# Engineering an antibody Fv against a nuclear transport factor 2 family protein

The target was a bacterial nuclear transport factor 2 family protein: MPSHEEAIALFARRRDAWLGEDVDAYLALWAEDMTFQSPVHESPLRGRAAFGELVRRSFAFSRPVAFEFTHIAVHGATVLAEWKIAIERRDGGRRIEWWGMSVAEIHDGLIHTWREYWNPAVFTL

The starting Fv, with heavy (HC) and light (LC) chains each numbered sequentially: VH: EVQLVESGGGLVQPGGSLRLSCVASGLKIKDYFFSWVRQAPGKGLEWVSAITTYKGDTYYSDSVKGRFTISRDSSMNTLYLQMDSLRVEDTAVYFCARIKFSDRVNPYGGPPTLAYWGQGTLVTVSS VL: QSVVTQPPSVSAAPGQKVTISCSGGSFSSGGYGFSWYQQLPGTAPKLLIYDDDERPSGIPDRFSGSKSGTSATLDITGLQTGDEADYYCGTSDDSTFSTVFGGGTKLTVL

Co-folded model of the target and the binder:
């Protein structure tokens, strides 16, 4: 079960790997059998291999600009987080900023599940 | 305004090689994603290849993978398609096109659309 | 490998409305859209519709798109003889930045 300090440290490593576009370091924070779900996924994406494809594609679309975990709360193995994020489109350079909340299950210093909640209308223009 | 002009098409024997060029004006090749799309005589459109701005990553349809190579030269503002081991079924008009992503894409990506097209260049593979 | 299906031809009189359908094999959850391309005889394709229903600058509003499930529709109202062309829908496999085109629909204005 993560301490609050361990959760902060894990998410700091996640932020740094994402901002650095370091796919290997980013994926190393996740369990092999992890799940990932967002407002645009009707069912969870399963497994680190499939998640790695998503991460590589995300970097191909967008340059990471900012990532900040603004609030972190820990209850047993469950971690709740509020965050803010920004990207810059590699096609033409448009900057997009949004924020959201996530529910994570963390075991042995690895993210096993991640569900995130944000407003999809941010991407509607 | 934005123009893409293909050249380098022609008649070539099966097993031969050809390099297509796509010269851009009104934009910098290094800043955008591009595709090659082909159209066999009397047939529909077929996606061939794409190149990104992220590390210069390249993608290919299964029908050309291992035989075709997409590249660019930023100093010449030109996109290339190197076509090796050509087959009769590669006979087509080849278009270069700029990939545009919608403003409504999600943060994990979105569908490429082909917003600007060149006029095409004809490649004929026959003995 | 997805197959995207369009009717091979459609026709209608000048001033009328025509509807061109497009149905695709599989789409991942991830909200991917259809695009539509017009190819006038002897010319390169031109983007008409992206993201299911968005028009690029310069495309008149008598061209409209919509999506329902894995199917997309291009509607053309107020048909003109200059609309005679081949129309292609496109969708993508996001893992490769590829476009999967439909087989094309020949529009005849009678």

All structures and binding effects were predicted by computation, and none was measured.

## The HC loops and their neighbours

The first variant carried asparagine in place of HC Tyr32, valine in place of HC Tyr54, arginine in place of HC Pro107 and lysine in place of HC Tyr108. Predicted affinity fell sharply. HC Pro107 had rested against target Trp98, Trp118 and Phe123, and HC Tyr108 against target Phe36, Val40, His41 and Leu54. No reliable complex emerged, perhaps because these largely nonpolar surfaces accommodated charge poorly.

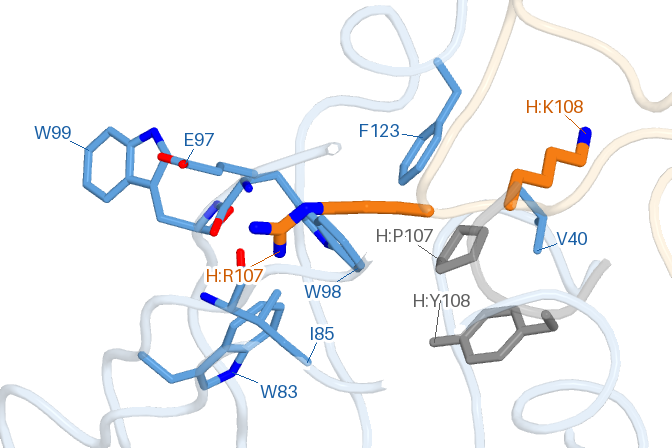
HC Lys108 and HC Arg107 overlaid on the earlier pose near target Val40, Trp98 and Phe123, with old side chains gray, new ones orange and target residues blue. Only one of the repeated predictions is pictured each time, with dashes for its possible hydrogen bonds; the text follows the consensus of the predictions, so the two can differ.

Phenylalanine in place of HC Tyr54, with serine in place of LC Gly30, left predicted binding about level. The ring still met target Phe59 and Ala60, trading Arg90 for Glu21 and Val23, so its hydroxyl seemed dispensable. The starting Fv remained the working design.

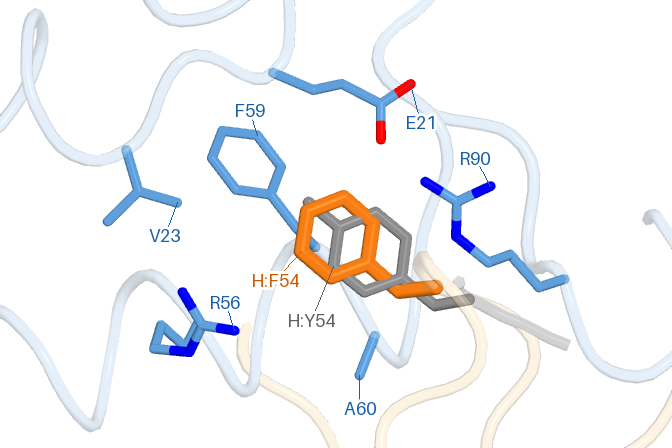
Phenylalanine at HC 54 near target Glu21, Val23, Phe59 and Ala60.

Arginine in place of HC Phe101, methionine in place of HC Arg104 and tryptophan in place of both HC Pro107 and LC Asp94 made a far poorer predicted binder. Its placement was uncertain. Removing the ring beside target Phe61, or crowding the proline's site, may have contributed.

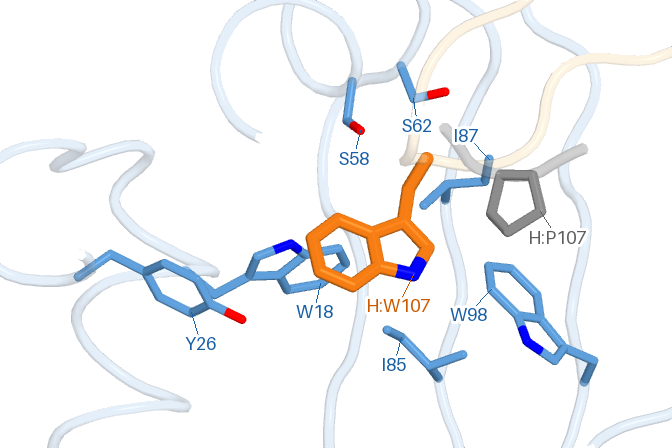
Tryptophan at HC 107 with target Trp18, Ile85 and Trp98.

Glutamine in place of HC Tyr54 and isoleucine in place of HC Tyr108 brought a large predicted loss. The model found no dependable arrangement. Both substitutions removed interface rings, suggesting a need for at least one.

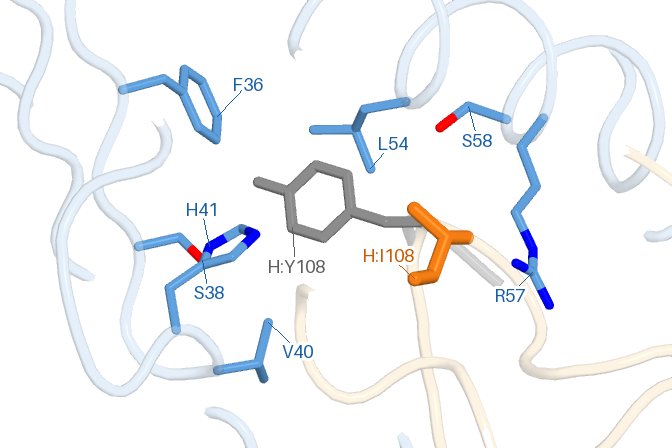
Isoleucine at HC 108 with target Phe36, Val40 and Leu54.

With glutamine in place of HC Lys100 and serine in place of HC Arg104, predicted affinity was essentially unchanged. Serine gave up contact with target Thr124 but preserved the main-chain hydrogen bond to Phe123, which apparently needed no long side chain. Neither substitution was kept.

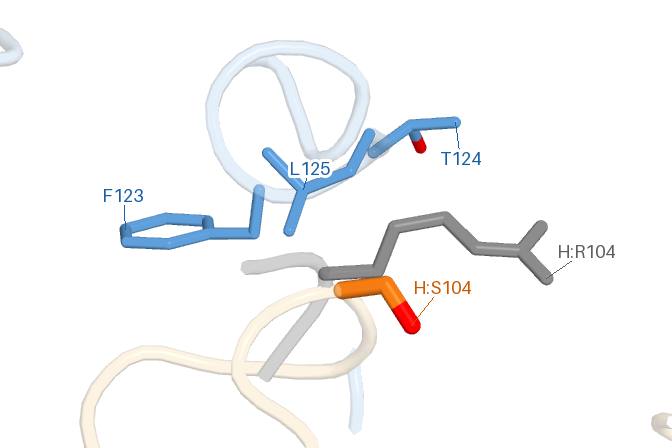
Serine at HC 104 beside target Phe123 and Thr124.

A variant with tyrosine in place of HC Thr53 and isoleucine in place of HC Val105 was much less likely to bind, by the model. The original residues had only grazed target Arg90 and Phe123, respectively, and without a trustworthy new structure the loss went unexplained.

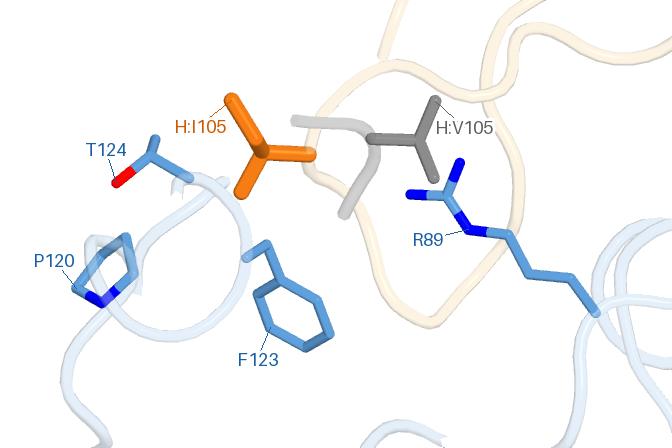
Isoleucine at HC 105 near target Pro120 and Phe123.

Phenylalanine in place of both HC Val105 and HC Tyr108 was predicted to boost binding. HC Phe105 reached target Ile96, Trp118 and Phe123. HC Phe108 stayed in the tyrosine's pocket, losing the hydrogen bond to target Glu116 while its backbone gained one to Arg57. Added nonpolar contact plausibly helped, though neither substitution was tested alone. Both entered the working design.

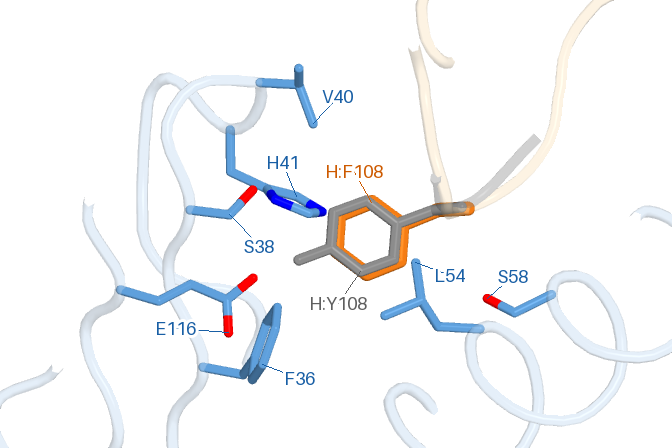
Phenylalanine at HC 108 among target Phe36, His41, Leu54 and Glu116.

## The HC and LC loops across the target's face

Threonine in place of HC Gly110 and leucine in place of LC Phe97 lowered predicted affinity. Both positions stayed near target Phe61, but the first HC loop lost contacts with target Asp91 and Gly92, suggesting an indirect effect.

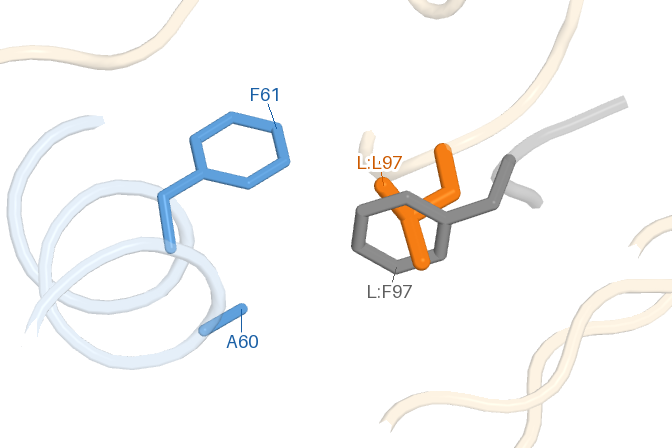
Leucine at LC 97 beside target Ala60 and Phe61.

Arginine in place of HC Lys100, with lysine in place of LC Glu54, gave a poorer predicted binder. Neither position engaged the target closely. Elsewhere, target Arg57 lost its salt bridge to LC Asp94 and its hydrogen bond to HC Phe108, a possible cause.

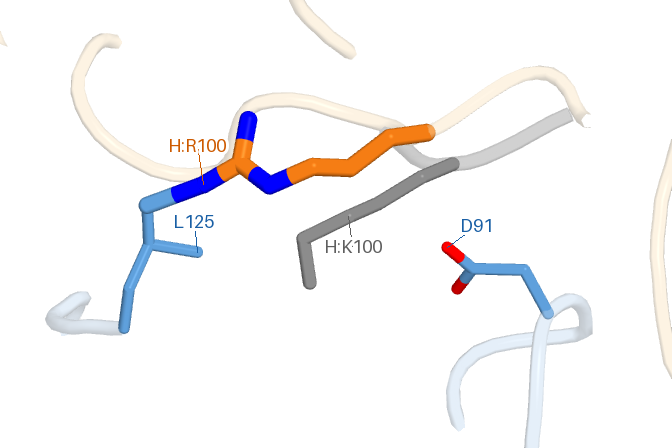
Arginine at HC 100 with target Asp91 and Leu125.

The next variant had tyrosine in place of HC Asp57, proline in place of HC Phe105, serine in place of HC Asn106 and phenylalanine in place of LC Gly31. Predicted affinity rose greatly. The Fv shifted, and two previously idle positions made contact: HC Tyr57 with target Arg56, and LC Phe31 with target Val40 and His41. HC Pro105 retained target Phe123, while HC Ser106 touched only lightly. The new rings probably broadened the interface, although credit could not be divided. All four substitutions joined the working design.

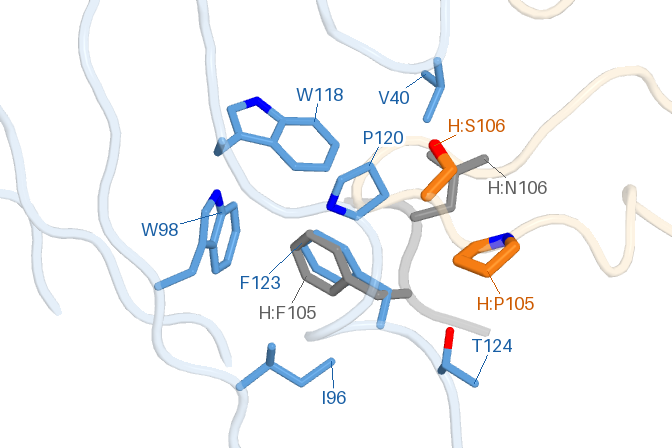
Proline at HC 105 and serine at HC 106 near target Val40, Trp118 and Phe123.

Asparagine in place of HC Phe101, methionine in place of HC Phe108, lysine in place of HC Gly110 and valine in place of LC Phe31 were predicted to diminish binding severely. The complex could not be modelled with confidence. Rings that had covered target Phe61, Phe36, Val40 and His41 were gone, and lysine may have been repelled by target Arg57.

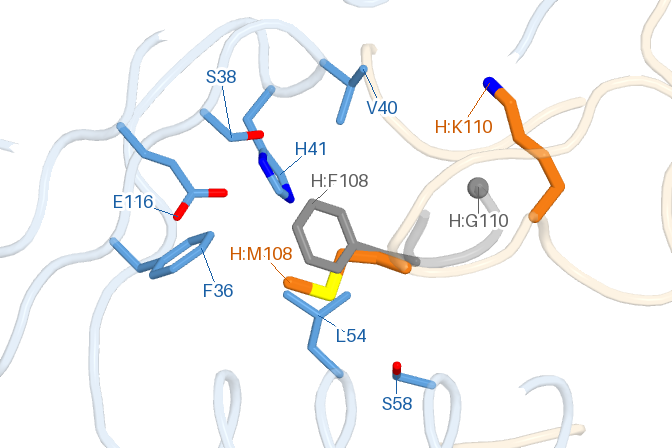
Methionine at HC 108 and lysine at HC 110 with target Phe36, His41 and Leu54.

Glycine in place of HC Phe33, phenylalanine in place of HC Tyr57, methionine in place of HC Ser106 and leucine in place of LC Asp94 produced a large predicted loss. Glycine had no side chain to reach target Ala60 and Phe61, and leucine could not reproduce aspartate's hydrogen bond to target His41. Either could have mattered, whereas HC Phe57 still met target Arg56.

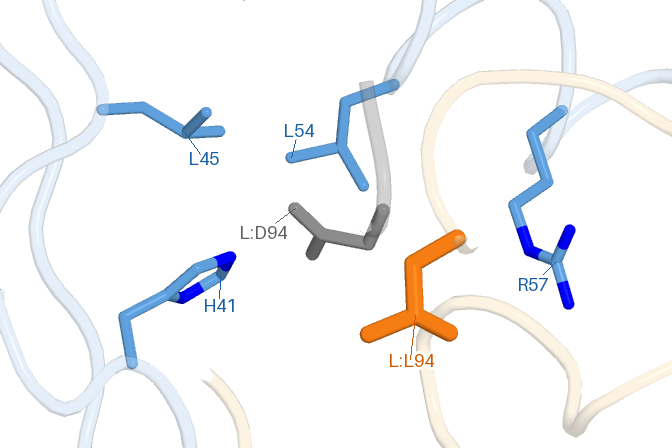
Leucine at LC 94 near target His41, Leu54 and Arg57.

Predicted affinity fell with leucine in place of HC Phe33 and tyrosine in place of HC Phe108. Leucine failed to hold target Ala60 and Phe61. Tyrosine recovered the hydrogen bond to target Glu116 but lost Val40, so that bond apparently could not offset the reduced packing.

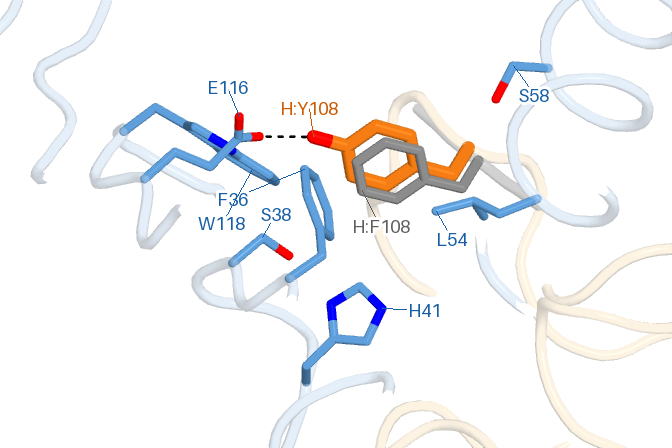
Tyrosine at HC 108 with target Phe36, His41 and Glu116.

Proline in place of HC Thr53, leucine in place of both HC Phe101 and LC Gly30, and tyrosine in place of HC Phe108 made binding less likely, by the model. The Fv moved, and HC Leu101 lacked the ring's contact with target Arg57. LC Leu30 reached target Val40 and His41 but lost glycine's main-chain bonds to Glu42 and Ser43, which may have depended on glycine's flexibility.

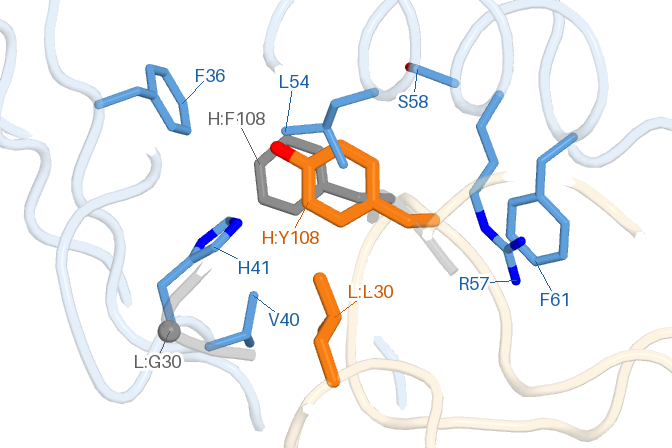
Tyrosine at HC 108 and leucine at LC 30 near target Val40, His41 and Leu54.

## The third loops, around target Arg57 and Phe123

Serine in place of LC Thr96 and isoleucine in place of LC Phe97 yielded a predicted gain. The serine's backbone formed a hydrogen bond to target Arg57, which isoleucine only brushed. HC Thr52 also gained contact with target Ala60, and HC Phe108 with target Ser38. The smaller side chains may have let the loops settle closer, and both were carried into the working design.

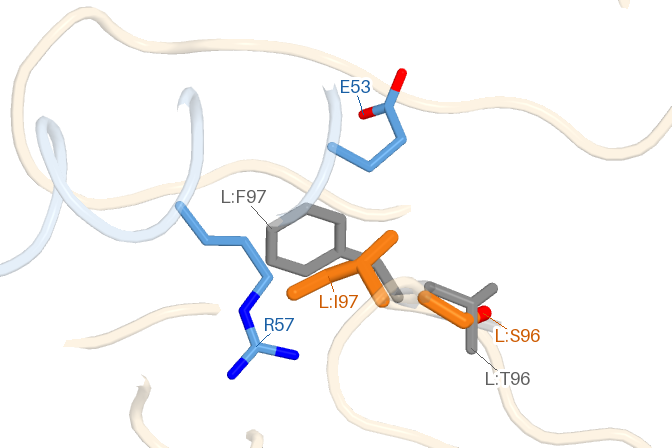
Serine at LC 96 and isoleucine at LC 97 beside target Glu53 and Arg57.

Leucine in place of HC Thr53, isoleucine in place of both HC Ser106 and HC Pro107, and aspartate in place of LC Ser96 made a much poorer predicted binder. No convincing structure resulted. The substitutions may have disturbed hydrogen bonds to target Ala60 and Arg57, or the proline-shaped turn against the target's aromatic rings.

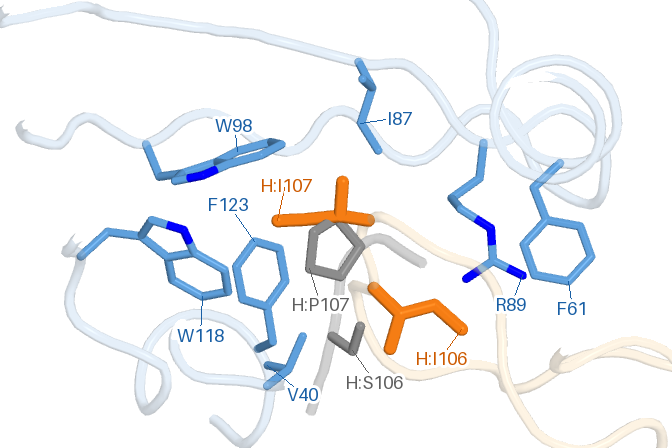
Isoleucines at HC 106 and HC 107 with target Val40, Trp98 and Trp118.

With leucine in place of HC Phe101 and phenylalanine in place of HC Pro105, predicted affinity fell steeply. Leucine again lost target Arg57, while phenylalanine lost Thr124 and only skimmed Phe123. The first LC loop also released target Leu45 and Arg46. HC Phe105 had belonged to an earlier predicted gain, so its suitability may have depended on its neighbours.

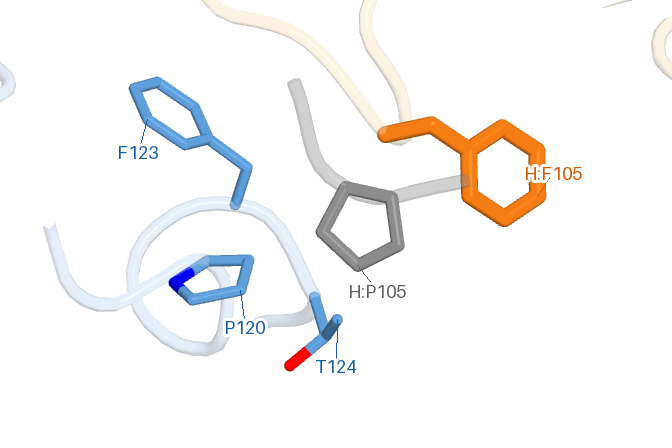
Phenylalanine at HC 105 near target Pro120, Phe123 and Thr124.

## The whole interface

The best design, a far better predicted binder than the start, carried HC Tyr57, Pro105, Ser106 and Phe108 with LC Phe31, Ser96 and Ile97.

Its sequence: VH: EVQLVESGGGLVQPGGSLRLSCVASGLKIKDYFFSWVRQAPGKGLEWVSAITTYKGYTYYSDSVKGRFTISRDSSMNTLYLQMDSLRVEDTAVYFCARIKFSDRPSPFGGPPTLAYWGQGTLVTVSS VL: QSVVTQPPSVSAAPGQKVTISCSGGSFSSGFYGFSWYQQLPGTAPKLLIYDDDERPSGIPDRFSGSKSGTSATLDITGLQTGDEADYYCGTSDDSSISTVFGGGTKLTVL

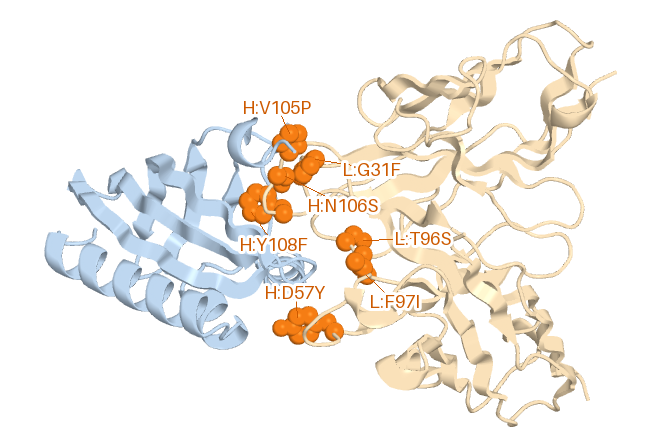
The final complex, with the target pale blue, the binder pale orange and substituted side chains as orange spheres.

The predictions favored a nonpolar core: HC Pro107 against target Trp98, Trp118 and Phe123, and an aromatic ring at HC 108 among target Phe36, Val40, His41 and Leu54. Around it they favored further rings, with HC Phe33 and HC Phe101 on target Phe61, HC Tyr57 on target Arg56, and LC Phe31 on target Val40 and His41. Compact residues supplied hydrogen bonds: LC Gly30 to target Glu42 and Ser43, LC Asp94 to target His41, and HC Gly110 and LC Ser96 to target Arg57.

They disfavored variants that put positive charge in the core, replaced HC Pro107 or HC Gly110, or removed the rings at HC 33, 101 or 108. Because substitutions always came in groups, these preferences for individual positions remained inferences.